Minibinder variants against a bacterial HIT domain protein

The target was a bacterial protein containing a HIT (histidine triad) domain. Its binding site combined two helical stretches with neighbouring loops, and presented hydrophobic side chains, acidic residues and exposed backbone.

Target sequence: MNQSCLTCELIARRDAAQAPAWDNIHRTAHWDLVHSYNTSLPGWLVLVARRHIEAIDELTDEEAAELGVLLRRASAALREVVGCAKTYVCQFAEQAEHPHVHFHVIPRMTDQPAERRGPAVFGYLGVPEDERLSDELMNAIATQVRRTF

Starting minibinder, 68 residues: RLFRIKAVYVSDNATEEFFDYLRELYRQVSGRNKGIFTRGELEYFMRQAEREAEKQGVTVSFEYEEVR

This is the structural model for those sequences.
């Protein structure tokens, strides 16, 4: 495990079957689907590569092929579960604790303010602990999304 | 900023199915502090309640206030 990679630590927790429901929605050969822990936006999902890689061009063809299907299915699940109008999908992996490749799948709600759309949606992420969603709500959403897989 | 719900208005044609849905949703959303919501939690609660009301053919609306 890399000392600075919290993502690898979270994967190890999933491997040990010790992750809460929000951090263990769906697991494939190559990807883990989870709810983001530091968001104020219900339904912000993250699709995490199980192998530690730091850039998307490091994906194998098999990993890449699975990714497309999972992004579509996660987006469909969010439409059903949270009722969003569409999703945004993006990858940066620029935070020091999470250099590991992960894709955000973000619900864009029909009534979401214009100033929180597009790249500005990231105002809902990295919020102070008193603005984060409760574990109970994240688990409830995660359980519902899991049922769609 | 934190919020509480002051009132919930539900149309007369609502049945126990809708109220059961609301009670469970409320429990899930306000889990950190019962009856106290972040902005995101409040918005989720109202959105899901309105979505379910539409499915059941009832109306719901809310009054809320910021907690100081």
């Amino acid at each position: 495990m890399n000392q600075s990679c919290l993502t690898c630590e979270l994967i190890a927790r999933r491997d040990a079957a010790q992750a809460p429901a929000w951090d263990n929605i769906h697991r494939t050969a190559h990807w883990d689907l989870v709810h983001s822990y530091n968001t104020s936006l219900p339904g912000w999902l993250v699709l995490v590569a199980r192998r530690h890689i730091e850039a998307i061009d490091e994906l194998t063809d098999e990993e890449a092929a699975e990714l497309g299907v999972l992004l579509r299915r996660a987006s469909a699940a969010l439409r059903e579960v949270v009722g969003c109008a569409k999703t945004y999908v993006c990858q940066f992996a620029e935070q020091a604790e999470h250099p590991h490749v992960h894709f955000h799948v973000i619900p864009r709600m029909t009534d979401q303010p214009a100033e929180r759309r597009g790249p500005a949606v990231f105002g809902y992420l990295g919020v102070p602990e008193d603005e984060r969603l409760s574990d109970e709500l994240m688990n409830a959403i995660a359980t519902q999304v899991r049922r769609t897989f | 900023r934190l919020f509480r719900i002051k009132a919930v208005y539900v149309s007369d044609n609502a049945t126990e199915e809708f109220f059961d849905y609301l009670r469970e949703l409320y429990r899930q959303v306000s889990g950190r502090n019962k009856g106290i919501f972040t902005r995101g939690e409040l918005e989720y609660f109202m959105r899901q309640a309105e979505r379910e009301a539409e499915k059941q053919g009832v109306t719901v609306s809310f009054e809320y206030e910021e907690v100081r």

At the start, the binder's first helix lay against target Leu137 and Ala140, and the following loop reached target Glu131 and Arg132. Its second helix ran from target Ser134, past Pro42 and Asp111, to the stretch from Arg79 to Gly83. All structures described here, and all gains, losses and ties, were estimated by computation rather than measured. Each design was made from, and compared with, the best one up to that point, called the working design.

1. In the V29S variant, the predicted interaction with the target was strengthened. Val29, in the binder's first helix, had rested against target Leu137, which the smaller, polar serine only grazed. Elsewhere, binder Gln48 moved its hydrogen bond from the backbone of target Val82 to that of Val81, and binder Tyr44 lost contact with Val82. These changes did not readily explain the gain. V29S was carried forward.

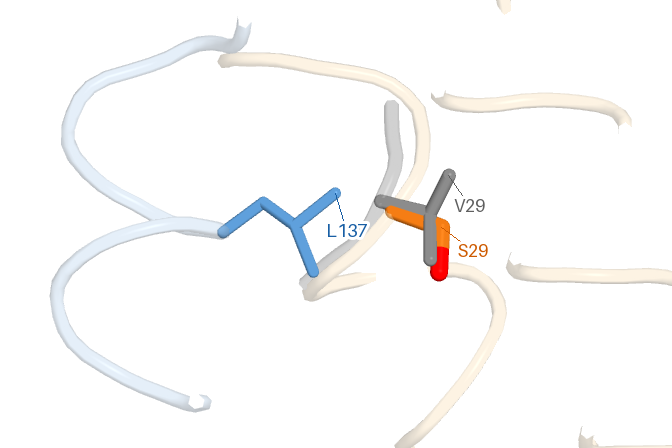
V29S beside target Leu137, with the old side chain in gray, the new one in orange and the target in blue. Here and below, any dashes link polar atoms that lie close in one sampled model; the discussion ignores those that don't recur across predictions.

2. Computationally, the binder carrying R51Q bound far less favorably than the working design. Arg51, in the second helix, had hydrogen-bonded to the backbone of target Glu80 and Val81 and lain against Gly83. Glutamine merely brushed Val82 and Gly83. Being shorter and uncharged, it probably could not engage the backbone carbonyls as arginine had.

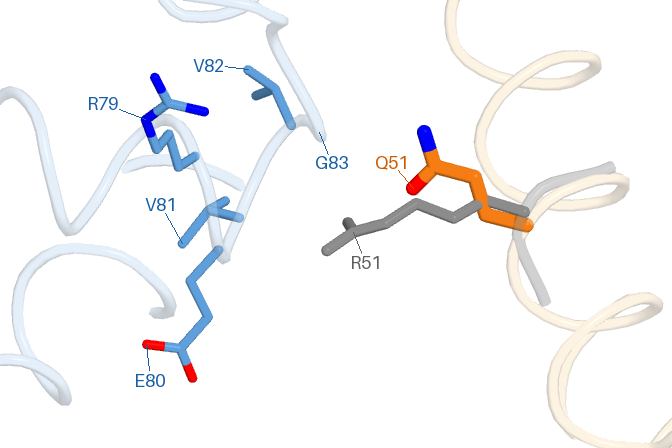
R51Q with target residues Arg79 to Gly83.

3. Predicted binding after R51L was sharply reduced. This design could not be placed reliably on the target, so its contacts were unknown. A leucine side chain has no hydrogen-bond donor, which suggested that losing the bonds to target Glu80 and Val81 was to blame.

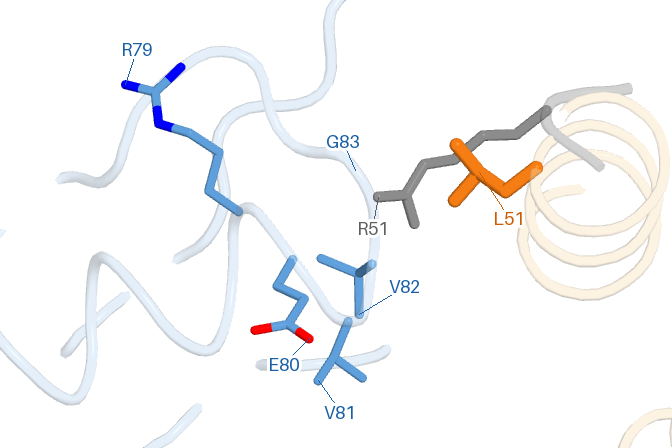
R51L beside the target stretch from Arg79 to Gly83.

4. With Q28V, the modelled interaction became stronger. Both glutamine and valine sat against target Ala140 from the binder's first helix, and a compact hydrophobic side chain may have better suited alanine's methyl group. Meanwhile, the hydrogen bond from binder Gln48 returned from target Val81 to Val82, and binder Glu41 lost its packing against target Leu133. Q28V joined V29S in the working design.

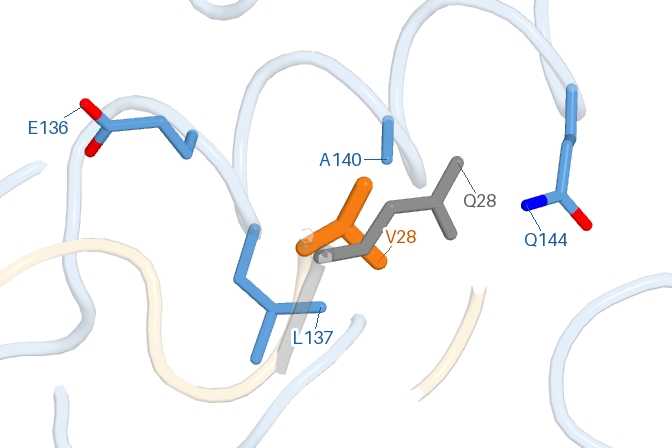
Q28V with target Glu136, Leu137, Ala140 and Gln144.

5. The binder carrying R32G was computed to bind comparably to the working design. Loop residue Arg32 had hydrogen-bonded to the backbone of target Asp130 and Arg132, whereas glycine made only a glancing contact with Glu136. Binder Glu41 and Tyr44 regained packing against target Leu133 and Val82, respectively, perhaps offsetting the loss, and the Gln48 bond shifted to target Val81. The working design stayed as it was.

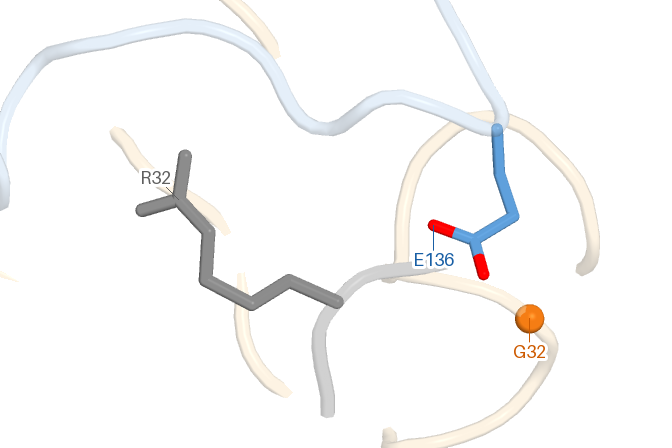
R32G near target Glu136, with the old binder overlaid on the new pose.

6. After R47L, predicted binding fell steeply. Arg47, in the second helix, had formed a salt bridge with target Asp111 and leaned on Met109. Leucine lost the charge pairing and scarcely reached target Met109 or Val82. Although binder Tyr44 picked up contact with Val82, this apparently could not make up for the salt bridge and packing of the long, basic side chain.

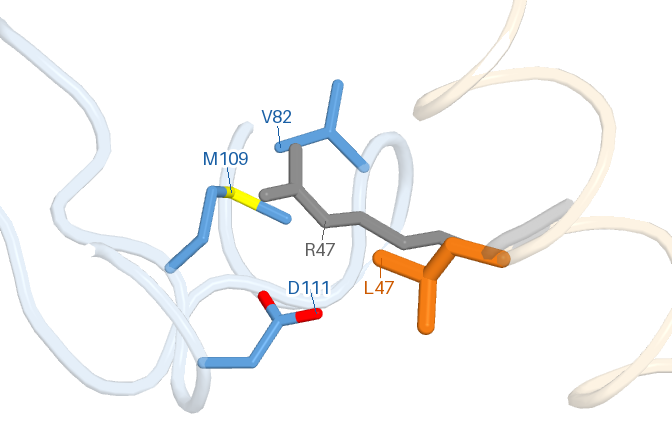
R47L with target Val82, Met109 and Asp111.

7. In the Y44V variant, the predicted interaction was greatly weakened. From the second helix, Tyr44 had covered a hydrophobic patch formed by target Pro42, Leu137 and Ile141. No dependable model of the new complex emerged. Valine was probably too short to span the patch, and its branching near the backbone may also have suited this helix poorly.

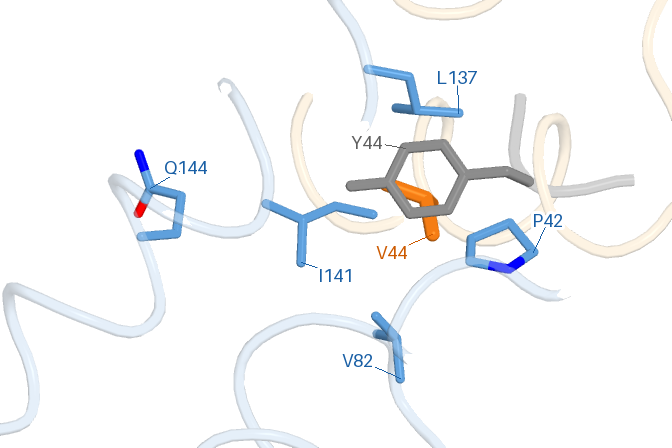
Y44V with target Pro42, Val82, Leu137, Ile141 and Gln144.

8. Computationally, the Q48I binder compared very unfavorably with the working design. Gln48, also in the second helix, had both touched target Val82 and hydrogen-bonded to its backbone. Isoleucine kept only the packing, suggesting that the polar amide mattered. The effects also spread: binder Val28 shifted from target Ala140 to Leu137, and binder Arg51 came away from target Gly83.

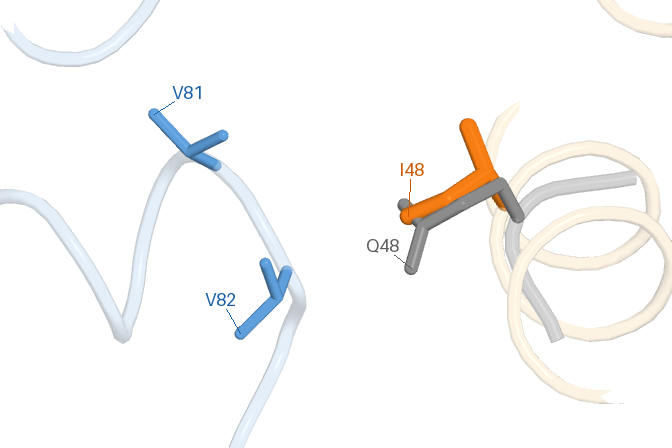
Q48I beside target Val81 and Val82.

9. Predicted binding after G40L and E41F together was much reduced. In the second helix, Gly40 had lightly touched target Ser40, Pro42 and Leu133, while Glu41 had hydrogen-bonded to the backbone of target Ser134 and contacted Leu137. The variant's position on the target was uncertain. Crowding by the larger side chains and loss of the hydrogen bond were both plausible, but this design could not separate the two substitutions.

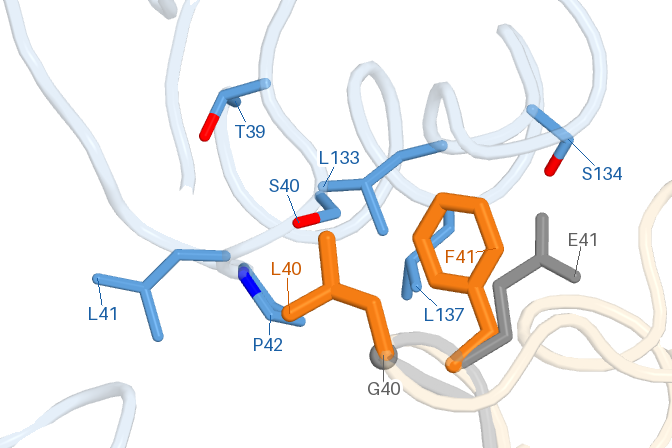
G40L and E41F, overlaid on the earlier design's pose, near target Ser40, Pro42, Leu133, Ser134 and Leu137.

10. In the variant combining L2K and R32G, the modelled interaction was strengthened. Leu2, in a loop at the binder's N-terminus, had hardly reached target Asp130, but lysine settled against it. Gly32 again gave up the arginine's backbone bonds, and binder Glu41 and Tyr44 again gained packing against target Leu133 and Val82. Since R32G alone had been neutral in design 5, the gain probably came from L2K, by itself or in concert with the glycine. A positive charge would suit the acidic Asp130, although no salt bridge was seen. Both substitutions were carried forward.

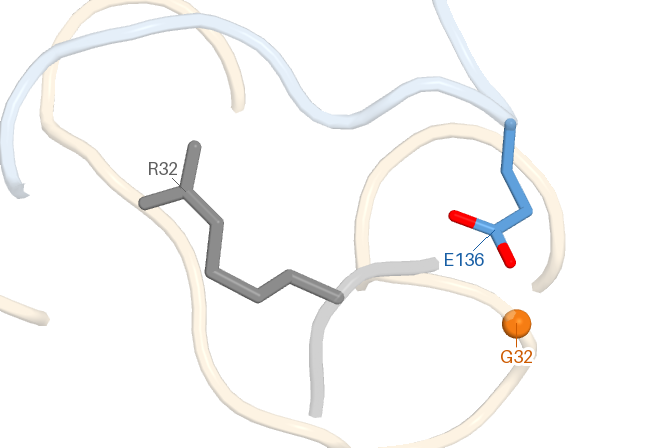
R32G and target Glu136, with the previous binder superimposed on the new pose.

11. The binder carrying R51K was predicted to bind less well than the working design. Arg51 had been bonding to the backbone of target Arg79, Glu80 and Val81 while resting on Gly83; lysine retained only the bond to Glu80. Binder Tyr44 and Gln48 also lost their contacts with target Val82, with Gln48 bonding to Val81 instead. Lysine's length and charge may have made the loss milder than with glutamine or leucine, but its amine seemed unable to bridge the carbonyls as the broad guanidinium group had.

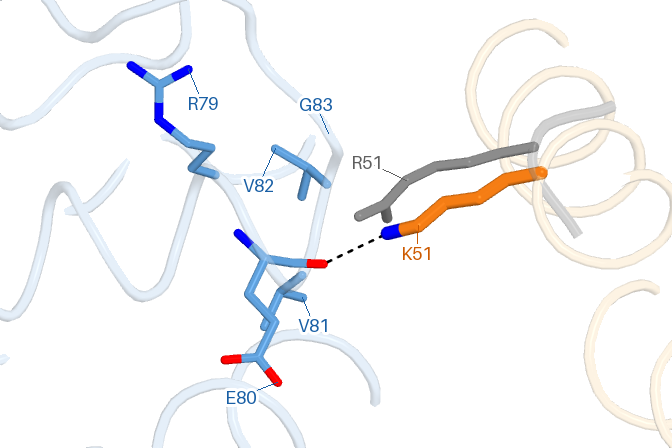
R51K with target Arg79, Glu80, Val81, Val82 and Gly83.

12. After G31A, computed binding was reduced. Gly31, in the binder's loop, had only skimmed target Ser134 and Glu136, and alanine made firmer contact with Glu136. However, the backbone hydrogen bond between binder Val28 and target Leu137 was lost, as was the packing of binder Glu41 and Tyr44 against target Leu133 and Val82. The added methyl group may have nudged the binder out of its close fit.

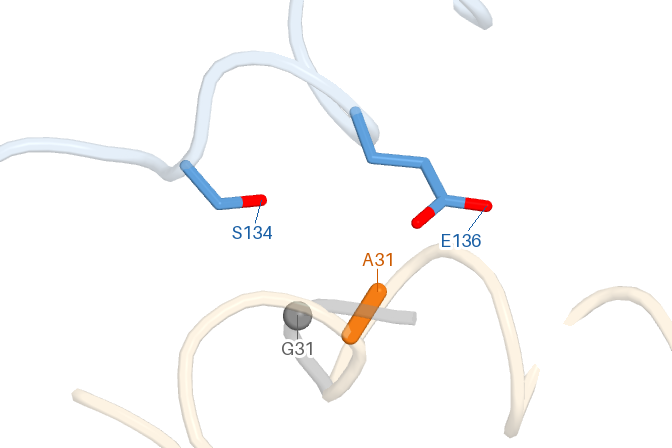
G31A beside target Ser134 and Glu136.

13. In the R51E variant, the predicted interaction was severely weakened. Glutamate held no lasting contact with the target, giving up all those that arginine had made between Arg79 and Gly83. Binder Tyr44 and Gln48 rearranged as they had with lysine. A carboxylate cannot donate hydrogen bonds to carbonyls, and its negative charge was probably unwelcome at the C-terminal end of this target helix.

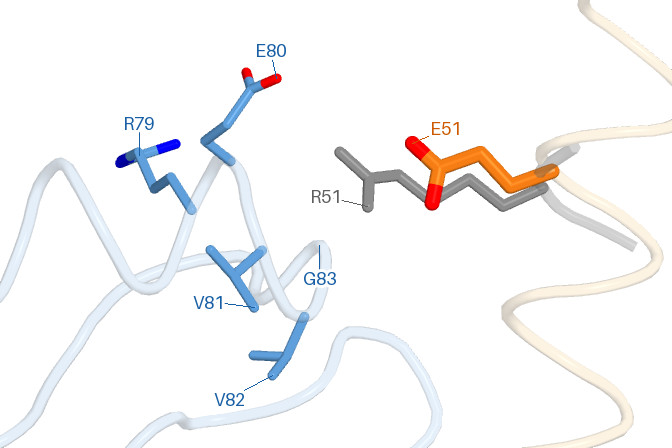
R51E alongside target residues Arg79 to Gly83.

14. Computationally, the Y44N binder bound less favorably than the working design. Asparagine still touched target Pro42 and Leu137 but lost the tyrosine's contacts with Val82 and Ile141. Together with Y44V, this suggested that the broad aromatic ring was needed to cover the patch. Hydrophobicity alone did not seem sufficient, since valine had caused the larger drop, albeit in an earlier working design.

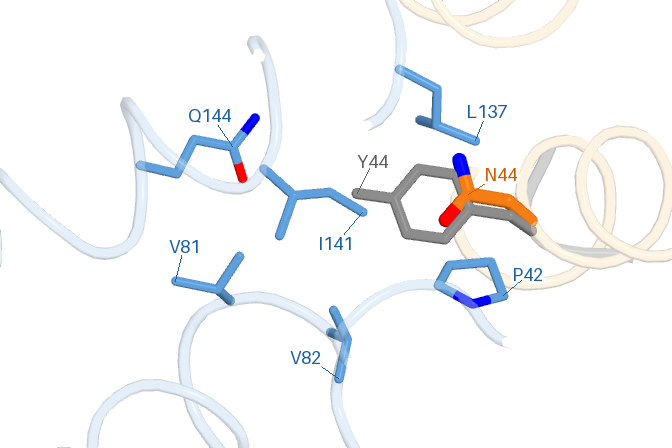
Y44N with target Pro42, Val82, Leu137 and Ile141.

15. Predicted binding after E41F alone dropped sharply. Glu41 had hydrogen-bonded to both the backbone and side chain of target Ser134 while lying against Leu133 and Leu137. The phenylalanine variant gave no trustworthy arrangement on the target, possibly because the ring was bulky and could not replace those bonds. E41F could therefore have accounted for the loss in design 9, leaving the effect of G40L unknown.

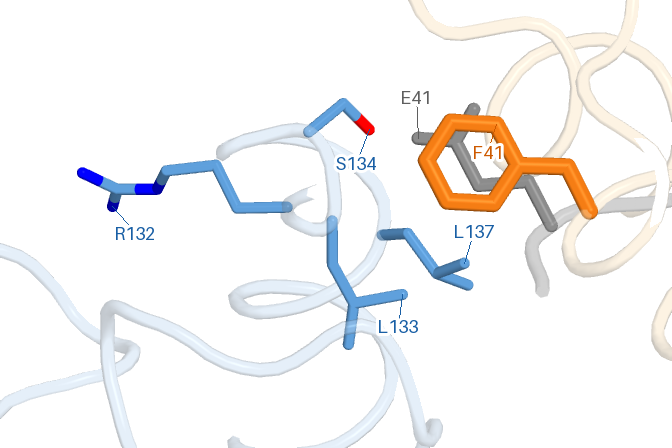
E41F with target Arg132, Leu133, Ser134 and Leu137.

16. With E41M and R47H together, the modelled interaction was much weaker. Methionine lay against target Leu133, Ser134 and Leu137 but made none of glutamate's hydrogen bonds. Histidine still touched target Asp111, with a hydrogen bond in place of the salt bridge, and no longer reached Met109. Binder Tyr44 also lost target Val82, and binder Arg51 its bond to target Arg79. Each substitution removed a charged group's interaction, so either or both could have been responsible.

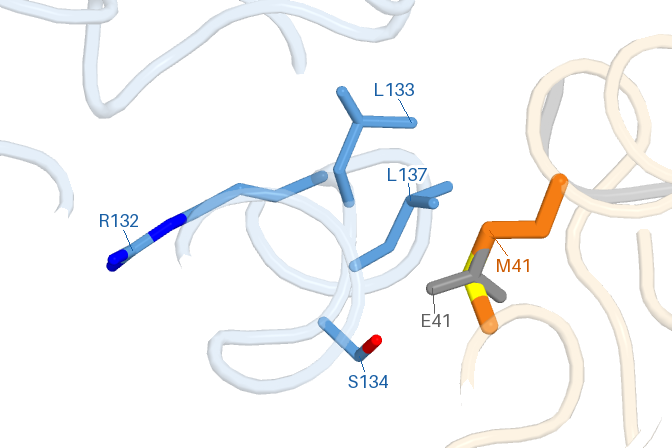
E41M beside target Arg132, Leu133, Ser134 and Leu137.

17. The binder carrying M46Q was expected to bind about as well as the working design. Although position 46 belonged to the second helix, neither methionine nor glutamine made a persistent contact with the target, which probably explained the tolerance. The substitution was not kept.

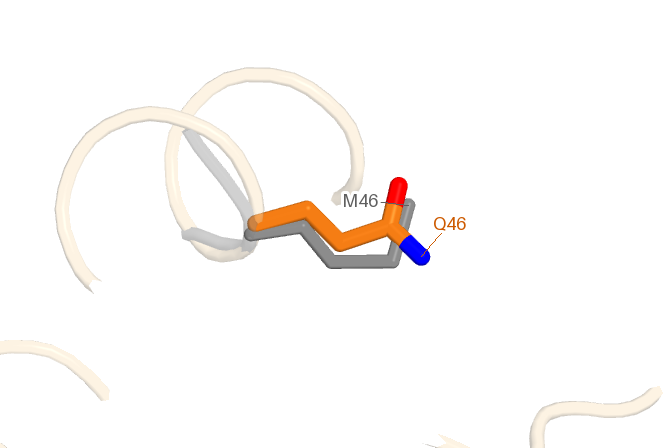
M46Q, with no target residue near enough to be drawn.

18. After Q48D, predicted binding declined. Aspartate only brushed target Val81, losing glutamine's packing and backbone hydrogen bond at Val82, and binder Arg51 lost its bond to target Arg79. Like isoleucine, aspartate lacks a side-chain donor, which may explain why both fell short of glutamine. The contacts did not make clear why aspartate cost less.

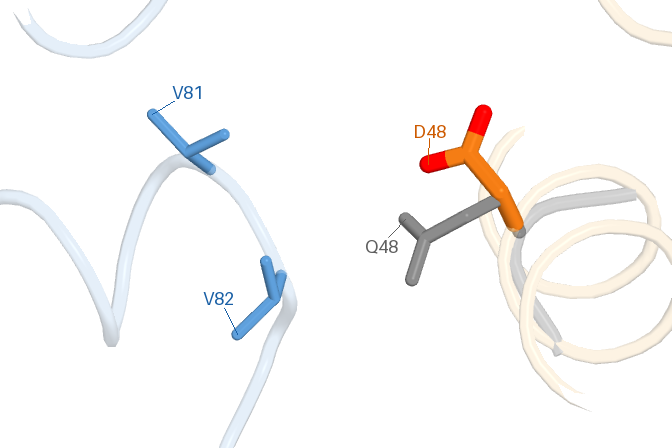
Q48D with target Val81 and Val82.

19. In the T38N variant, the predicted interaction was essentially preserved. Loop residue Thr38 had rested against target Glu131. Asparagine kept that contact and added hydrogen bonds to the backbone of target Asp130, Glu131 and Arg132, while binder Glu41 and Tyr44 lost packing against target Leu133 and Val82. That loss, or the cost of displacing water from the loop, may have cancelled the benefit. Thr38 was retained.

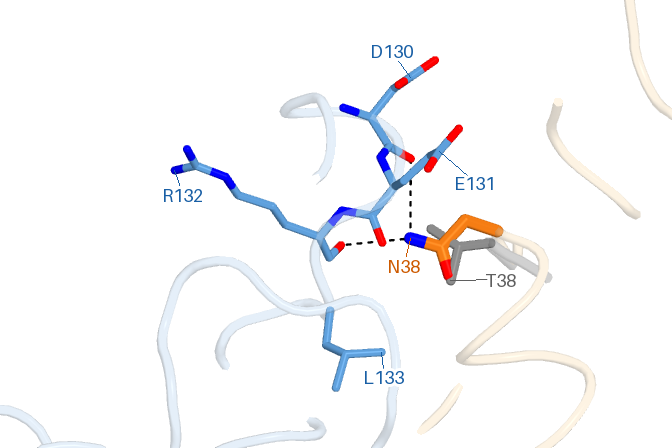
T38N with target Asp130, Glu131, Arg132 and Leu133.

The best design overall was design 10, which carried L2K, Q28V, V29S and R32G. It was predicted to bind far better than the starting design, and its interface was modelled with confidence.

Final sequence: RKFRIKAVYVSDNATEEFFDYLRELYRVSSGGNKGIFTRGELEYFMRQAEREAEKQGVTVSFEYEEVR

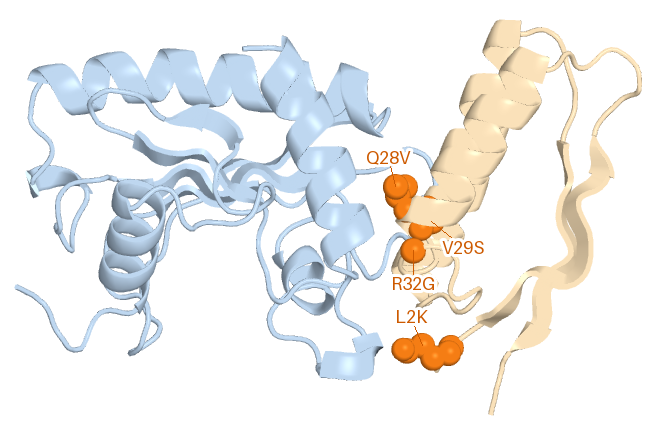
The whole final complex, with the target in pale blue, the binder in pale orange and the side chains that differ from the start as orange spheres.

The predictions favored an interface carried by four positions on the binder's second helix. Position 41 did best with glutamate, a hydrogen-bond acceptor for target Ser134. Position 44 did best with a large aromatic side chain, tyrosine, spread over target Pro42, Val82, Leu137 and Ile141. Positions 48 and 51 called for donors to the exposed target backbone from Arg79 to Val82, namely glutamine and arginine, and even lysine was an incomplete replacement at 51. Alongside these four, and similarly important, was the long, basic Arg47, paired with target Asp111.

Around this core, the predictions favored valine at binder position 28 against target Ala140, serine over valine at 29, glycine over alanine at 31, and lysine at 2 near target Asp130, tested only together with glycine at 32. Binder positions 32, 38 and 46 tolerated the single substitutions tried. The changes they disfavored were replacing the second helix's polar contacts with hydrophobic side chains, shrinking Tyr44, and placing an acidic residue at 48 or 51. Extra contacts from loop positions 31 and 38 came with lost packing in the core and brought no predicted gain.